Student: The target is a DUF1653 domain-containing protein from Clostridiaceae.

Target sequence: MNRRIIPGGLYRHYKNKWYFVIGEARHTETDEVFVSYFPLYGEDPVLYVRPKTMFLEAIDPVNTNGLQKWRFLESDATEIDLKEKVELLHQSQVILHKMGLAIVED

Starting minibinder: DESLEDIKAAAYLFLNERERSGRDIRYFTFSGNRAYLRDENGEVVSEYKNRRNIDIPEEVEFRVRGSDFRAYREDDVIIGRIIDQ

All structures and binding effects discussed here are computed, not measured.

The first variant changes the binder's E to S at position 19, F to Q at position 30 and R to F at position 65. What happens?

Tutor: F30 rests on target L82, R65 forms a salt bridge with target D106, and E19 has no stable partner. The variant underperforms badly in silico, with no reliable binding pose. Losing a hydrophobic contact, a charge pair or both may be responsible.

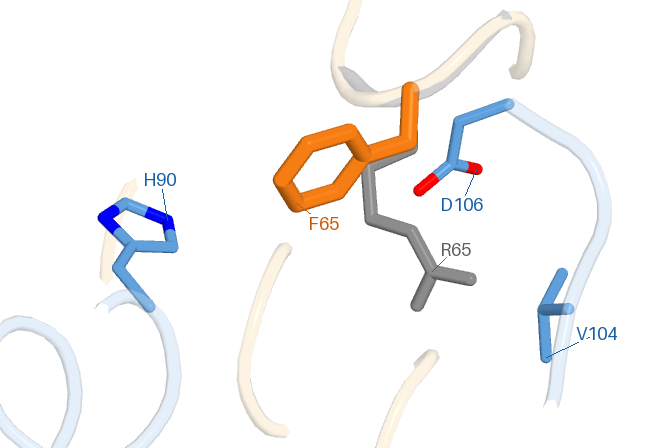
R to F at position 65, overlaid on the parent's pose near target H90, V104 and D106, with the old side chain gray, the new one orange and target residues blue. Dashes in these pictures mark polar contacts in a single prediction; the text follows the consensus of the predictions, so the two can differ.

Student: What about Y to L at position 12, F to Y at position 30 and R to H at position 51?

Tutor: Helical Y12 covers target V86, L89 and H90, F30 meets target L82, and loop residue R51 pairs with target D81 and E84. The combination is computed to be very unfavorable. No dependable complex emerges, so the blame cannot be divided.

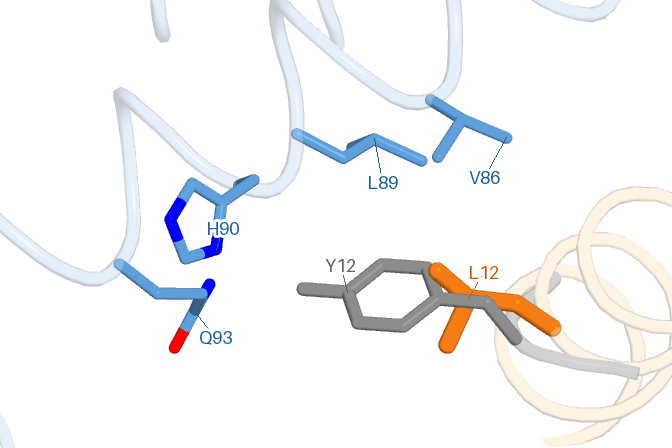
Y to L at position 12, with target V86, L89, H90 and Q93.

Student: And D to Y at position 6?

Tutor: D6, in the first helix, only grazes target L82. The modelled interaction gets stronger, and this becomes the parent sequence. Y6 hydrogen-bonds to target D81 and lies against D81, L82 and K83. Trading an acid near an acid for a ring with a hydrogen-bond donor probably outweighs the loss of R51's salt bridge to target D81.

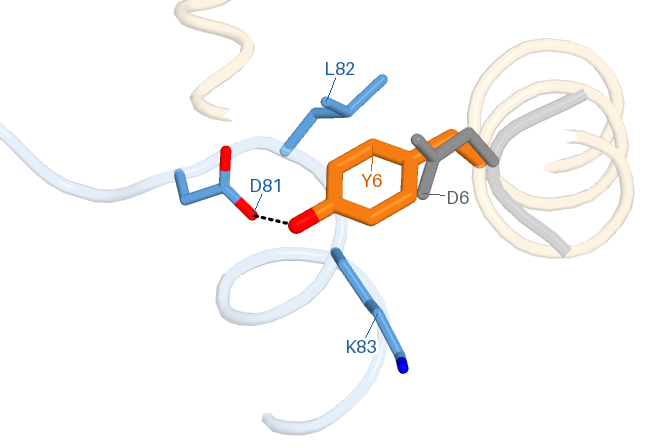
D to Y at position 6, with target D81, L82 and K83.

Student: Next come E to Q at position 5, L to M at position 13, R to Y at position 20 and R to E at position 51.

Tutor: E5 pairs with target K83, L13 contacts target L82 and V86, R20 skims target I6 and P7, and R51 contacts target D81 and pairs with E84. This set underperforms in silico. Q5 makes only a hydrogen bond, M13 shifts toward target L89, Y20 finds no partner, and E51 brings negative charge beside target D81. Poorer charge matching is a plausible cause.

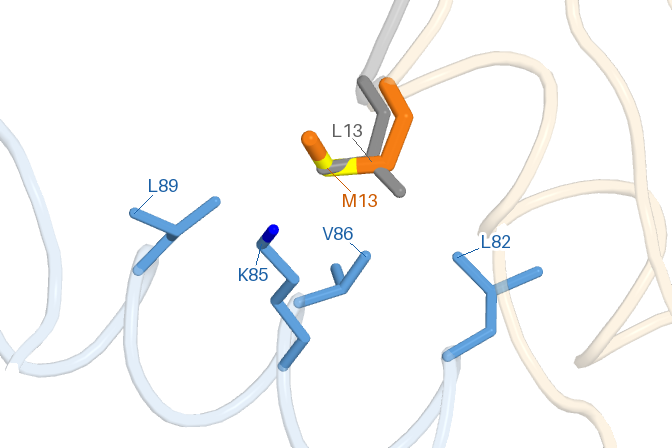
L to M at position 13, with target L82, K85, V86 and L89.

Student: How about A to P at position 9, F to W at position 30 and K to R at position 49?

Tutor: A9 sits against target L82 and V86, and F30 against L82. Strand residue K49 touches target E79 and hydrogen-bonds to the backbone of T78 and L82. The modelled interaction gets far weaker, with no trustworthy pose. Proline disrupts helices, making P9 a suspect, though it is not isolated.

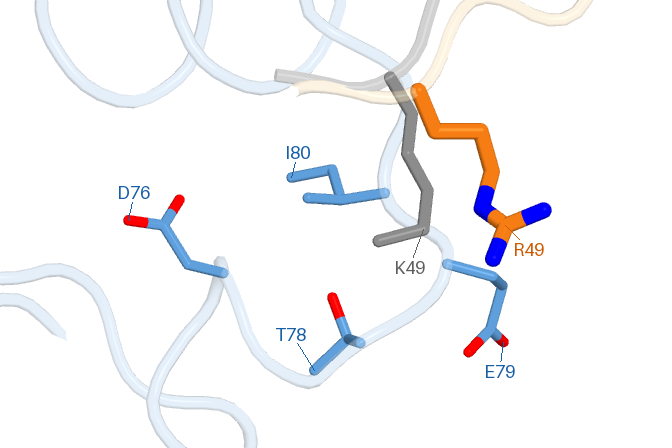
K to R at position 49, with target D76, T78, E79 and I80.

Student: Suppose we take N to Y at position 16, R to K at position 51 and E to R at position 61.

Tutor: N16 hardly reaches target L89, R51 engages target D81 and E84, and E61 has no regular contact. The variant outperforms its parent in silico, and all three mutations carry forward. Y16 leans on target L89 and hydrogen-bonds to the backbone of G8. K51 keeps target D81 but loses E84, while R61 remains unengaged. The tyrosine's reach may explain the gain, but it is not tested alone.

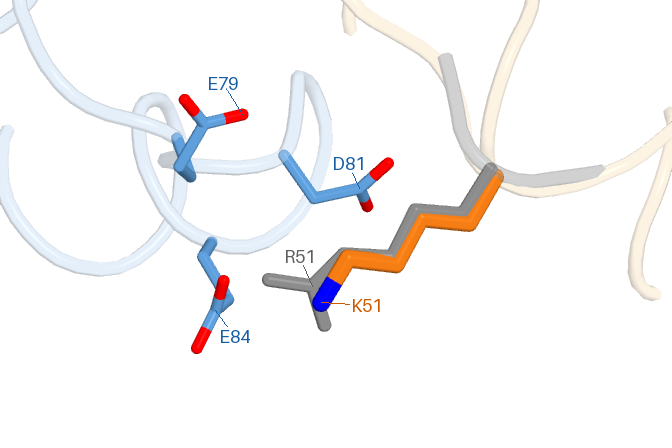
R to K at position 51, with target E79, D81 and E84.

Student: What does E to Y at position 5 do?

Tutor: E5 forms a salt bridge from the first helix to target K83. The mutation is computed to be unfavorable. Y5 still touches that lysine, but a neutral ring apparently cannot replace the charge attraction.

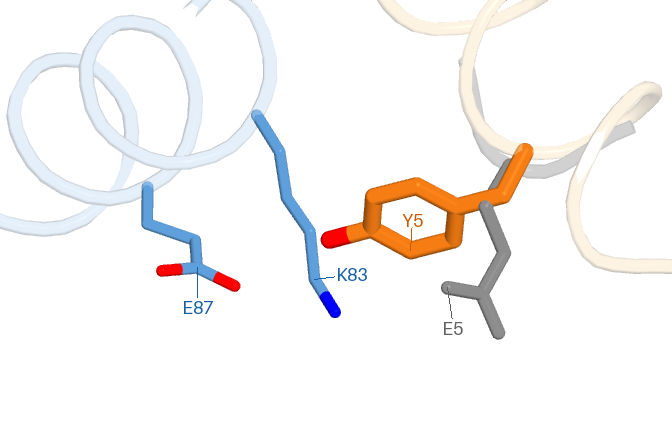
E to Y at position 5, with target K83 and E87.

Student: And L to R at position 13, Y to L at position 48 and K to Q at position 49?

Tutor: L13 touches target L82 and V86, strand residue Y48 covers target L82 and K85, and K49 binds the target's T78–L82 stretch. The modelled interaction weakens sharply. R13 pairs with target D76 but leaves the hydrophobic patch and crowds positive K85. L48 loses target K85, and Q49 loses the T78 hydrogen bond. The new salt bridge seems poor compensation.

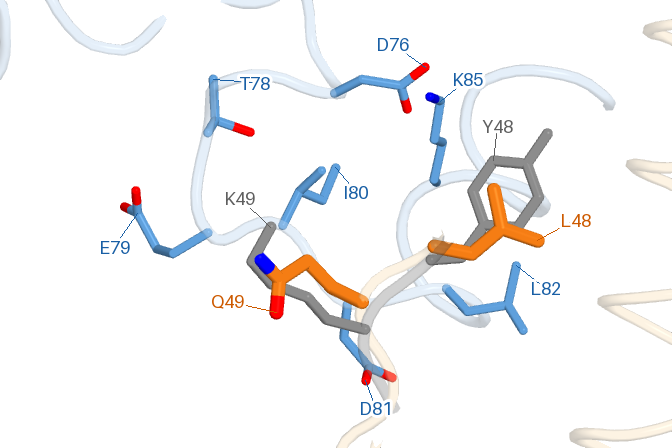
K to Q at position 49 and Y to L at position 48, with target D76, T78, E79, L82 and K85.

Student: Consider F to I at position 30, V to I at position 45, S to Q at position 46 and N to I at position 50.

Tutor: F30 contacts target L82, V45 and S46 have no lasting partners, and loop residue N50 brushes target D81 and L82. Together these are computed to be favorable, giving a new parent sequence. Q46 hydrogen-bonds to target D76, I50 settles on L82, and K51 gains contact with target E79. Neither I30 nor I45 holds a contact. I50 may take over covering L82, though the credit cannot be separated.

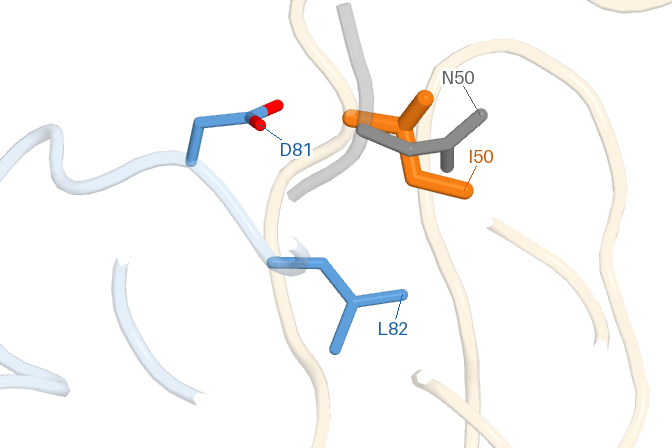
N to I at position 50, with target D81 and L82.

Student: What about Y to V at position 6?

Tutor: Y6 hydrogen-bonds to target D81 and lies along D81, L82 and K83. Valine underperforms by a wide margin in silico. It keeps target L82 and K83 but loses D81, and K51 trades its hydrogen bonds to target E79 and D81 for a salt bridge with E84. The tyrosine seems to help seat the binder's loop as well.

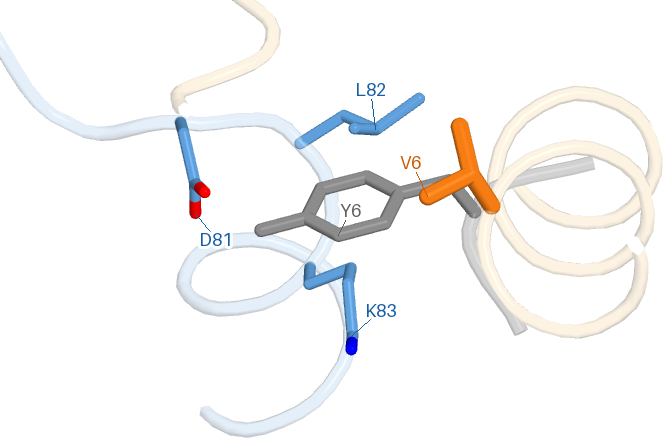
Y to V at position 6, with target D81, L82 and K83.

Student: Then Y to F at position 6, R to H at position 20, Y to F at position 48 and R to L at position 65?

Tutor: Y6 bonds to target D81, while R20 lies over target I6, P7 and G8, bonding to P7's backbone. Y48 covers target L82 and K85, and R65 scarcely meets target D106. The modelled interaction gets much weaker. F48 preserves its contacts, but H20 and L65 have none. F6 loses target D81 and K51 shifts as before, suggesting that Y6's hydroxyl matters.

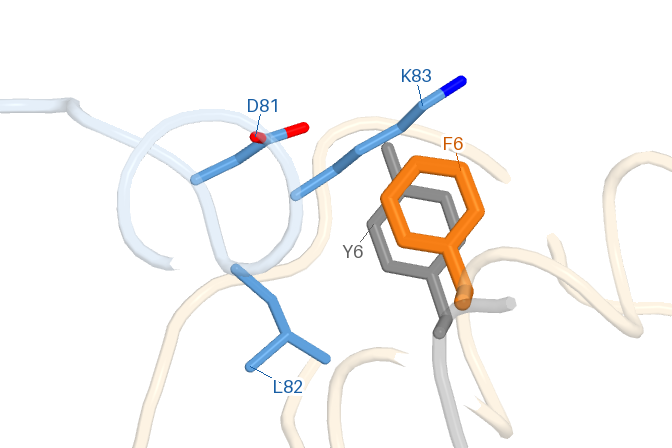
Y to F at position 6, with target D81, L82 and K83.

Student: How do Y to F at position 6, A to L at position 9 and K to H at position 51 fare?

Tutor: Y6 and K51 both hydrogen-bond to target D81, K51 also to E79, and A9 faces target L82 and V86. The set is computed to be strongly unfavorable. F6 retains only target K83, H51 only touches D81, and L9 spreads onto K83. E5's salt bridge and hydrogen bonds from R20 and K49 also vanish, perhaps because leucine's bulk displaces the helix.

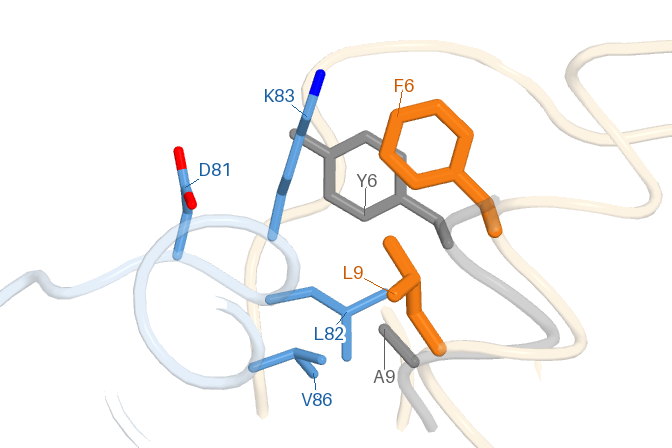
A to L at position 9 and Y to F at position 6, with target D81, L82, K83 and V86.

Student: And E to Y at position 5, on the current parent sequence?

Tutor: E5 still pairs with target K83, and the modelled interaction again gets weaker. Y5 merely rests on the lysine, reinforcing the inference that negative charge is useful here.

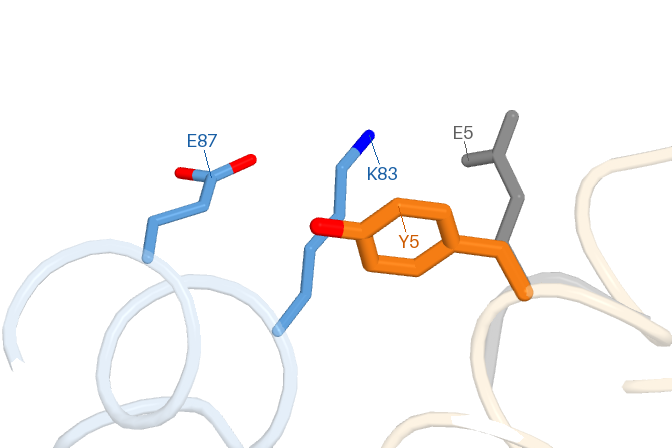
E to Y at position 5, with target K83 and E87.

Student: What about A to V at position 9?

Tutor: A9 nestles against target L82 and V86. This mutation is computed to be highly unfavorable. V9 touches the same residues, but Y6 loses target L82, Y12 loses target L89, and R20 loses its packing against target P7. The branched side chain probably props the helix away.

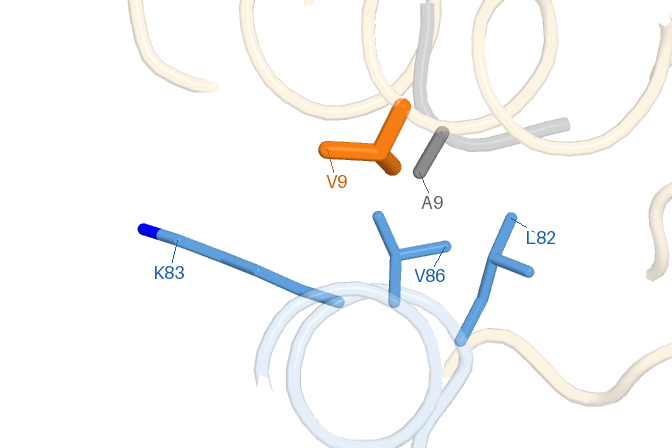
A to V at position 9, with target L82, K83 and V86.

Student: Take R to Q at position 20, I to N at position 50 and G to D at position 66.

Tutor: R20 covers target I6 through G8, I50 contacts target L82, and loop residue G66 has no steady partner. The variant heavily underperforms in silico. Q20 only skims target P7 and G8, N50 offers L82 a polar neighbor, and D66 approaches the acidic target D106. Each could contribute.

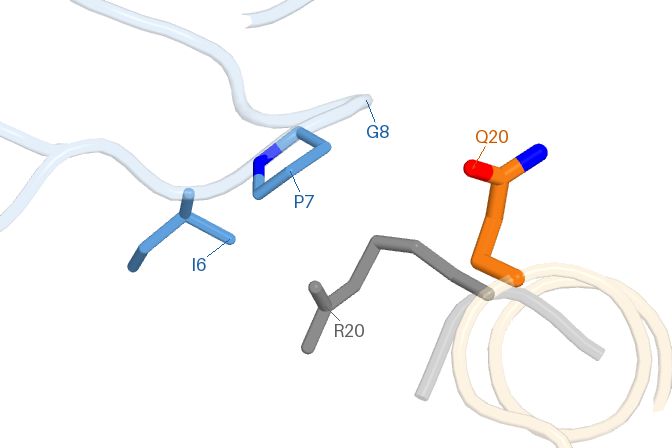
R to Q at position 20, with target I6, P7 and G8.

Student: And Y to F at position 12?

Tutor: Y12 lies on target V86 and L89. The modelled interaction is essentially unchanged, and the parent sequence stays. F12 keeps both contacts and adds target H90, so this hydroxyl appears dispensable.

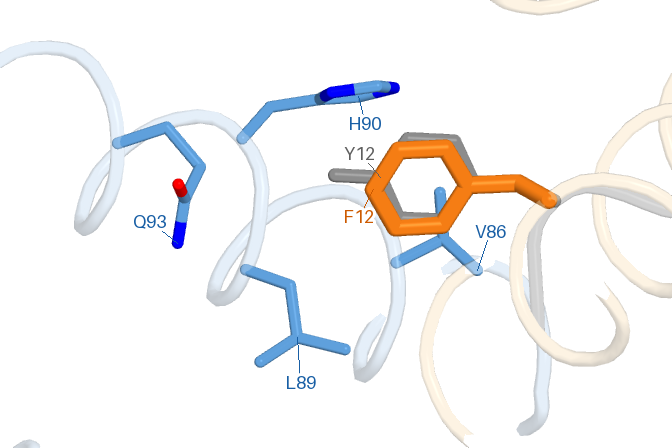
Y to F at position 12, with target V86, L89, H90 and Q93.

Student: What of Y to D at position 6, A to L at position 9, A to G at position 10 and L to F at position 13?

Tutor: Y6 binds target D81 through K83, A9 and L13 share target L82 and V86, and A10 grazes L82. L13 also meets target K85. The modelled interaction gets far weaker, without a credible pose. Undoing the favorable tyrosine while enlarging closely packed residues may be too disruptive.

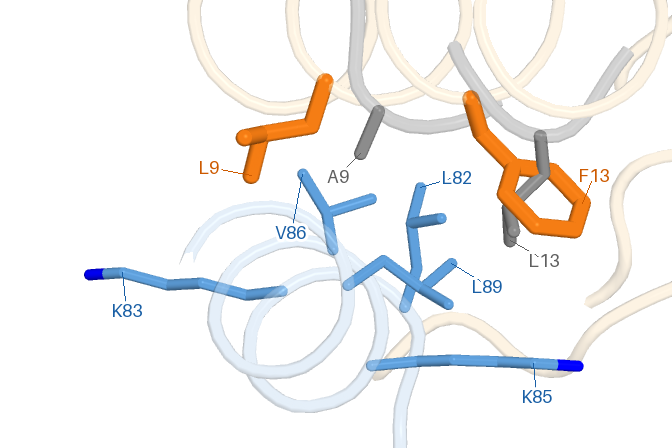
L to F at position 13 and A to L at position 9, with target L82, K85, V86 and L89.

Student: How about A to G at position 9, A to F at position 10 and Y to R at position 12?

Tutor: A9 contacts target L82 and V86, A10 just reaches L82, and Y12 covers V86 and L89. This is computed to be severely unfavorable, and the pose is uncertain. Glycine may loosen the helix, and arginine seems ill suited to a hydrophobic surface.

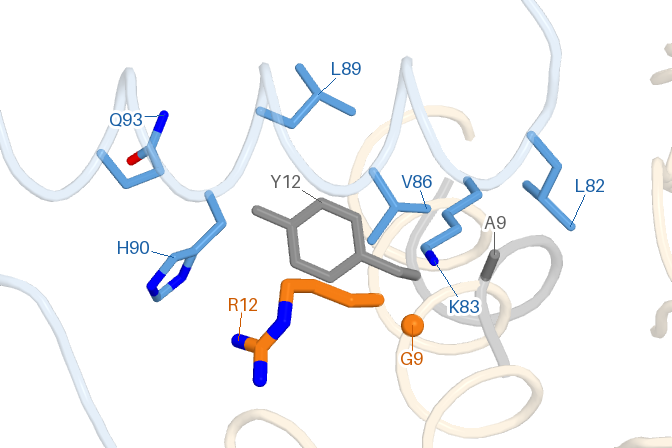
Y to R at position 12 and A to G at position 9, with target L82, V86, L89 and H90.

Student: And E to Y at position 2, A to E at position 10, L to Y at position 13 and K to R at position 51?

Tutor: E2 and A10 lightly touch target K83 and L82, respectively. L13 contacts target L82, K85 and V86, and K51 binds target E79 and D81. The variant underperforms markedly in silico. No convincing pose remains to explain it, though polar bulk near target L82 is a possible cause.

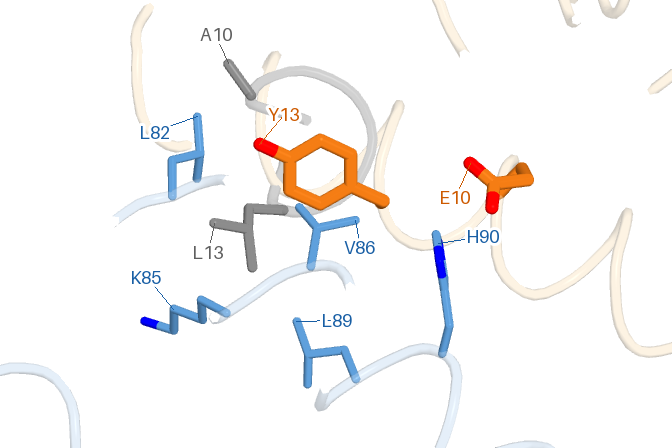
L to Y at position 13 and A to E at position 10, with target L82, K85, V86 and L89.

Student: Which design is best overall?

Tutor: The current parent sequence, which carries Y6, Y16, I30, I45, Q46, I50, K51 and R61. It far outperforms the starting design in silico, with a confidently predicted interface.

Its sequence: DESLEYIKAAAYLFLYERERSGRDIRYFTISGNRAYLRDENGEVIQEYKIKRNIDIPEEVRFRVRGSDFRAYREDDVIIGRIIDQ

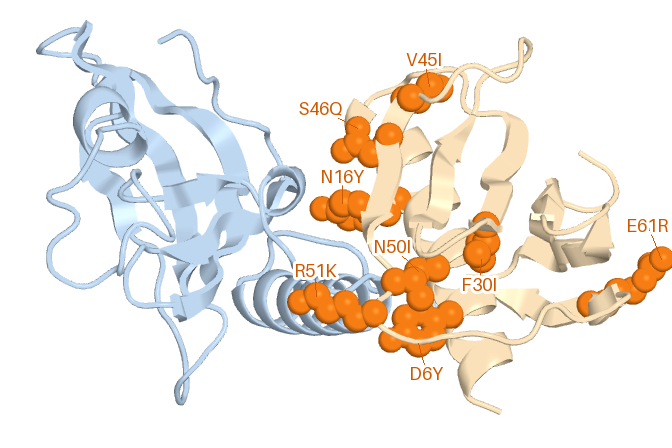
The final complex, with the target pale blue, the binder pale orange and side chains that differ from the start as orange spheres.

Student: So what does this target want from a binder?

Tutor: The predictions favor hydrophobic cover for target L82, V86 and L89, surrounded by well-placed polar contacts. Single mutations support an acid at binder position 5 for target K83, tyrosine at 6 for target D81, small alanine at 9, and either tyrosine or phenylalanine at 12.

Combined mutations give more tentative support to L13, Y48 and I50 around target L82, and to Y16 and R20 reaching the target's I6–G8 loop. They likewise favor Q46, K49 and K51 hydrogen-bonding along the target's acidic D76–D81 stretch.

The predictions argue against added bulk at binder position 9 and against losing E5's charge or Y6's hydrogen bond. Less certainly, they disfavor charged residues on the hydrophobic face and acids beside target D81 or D106.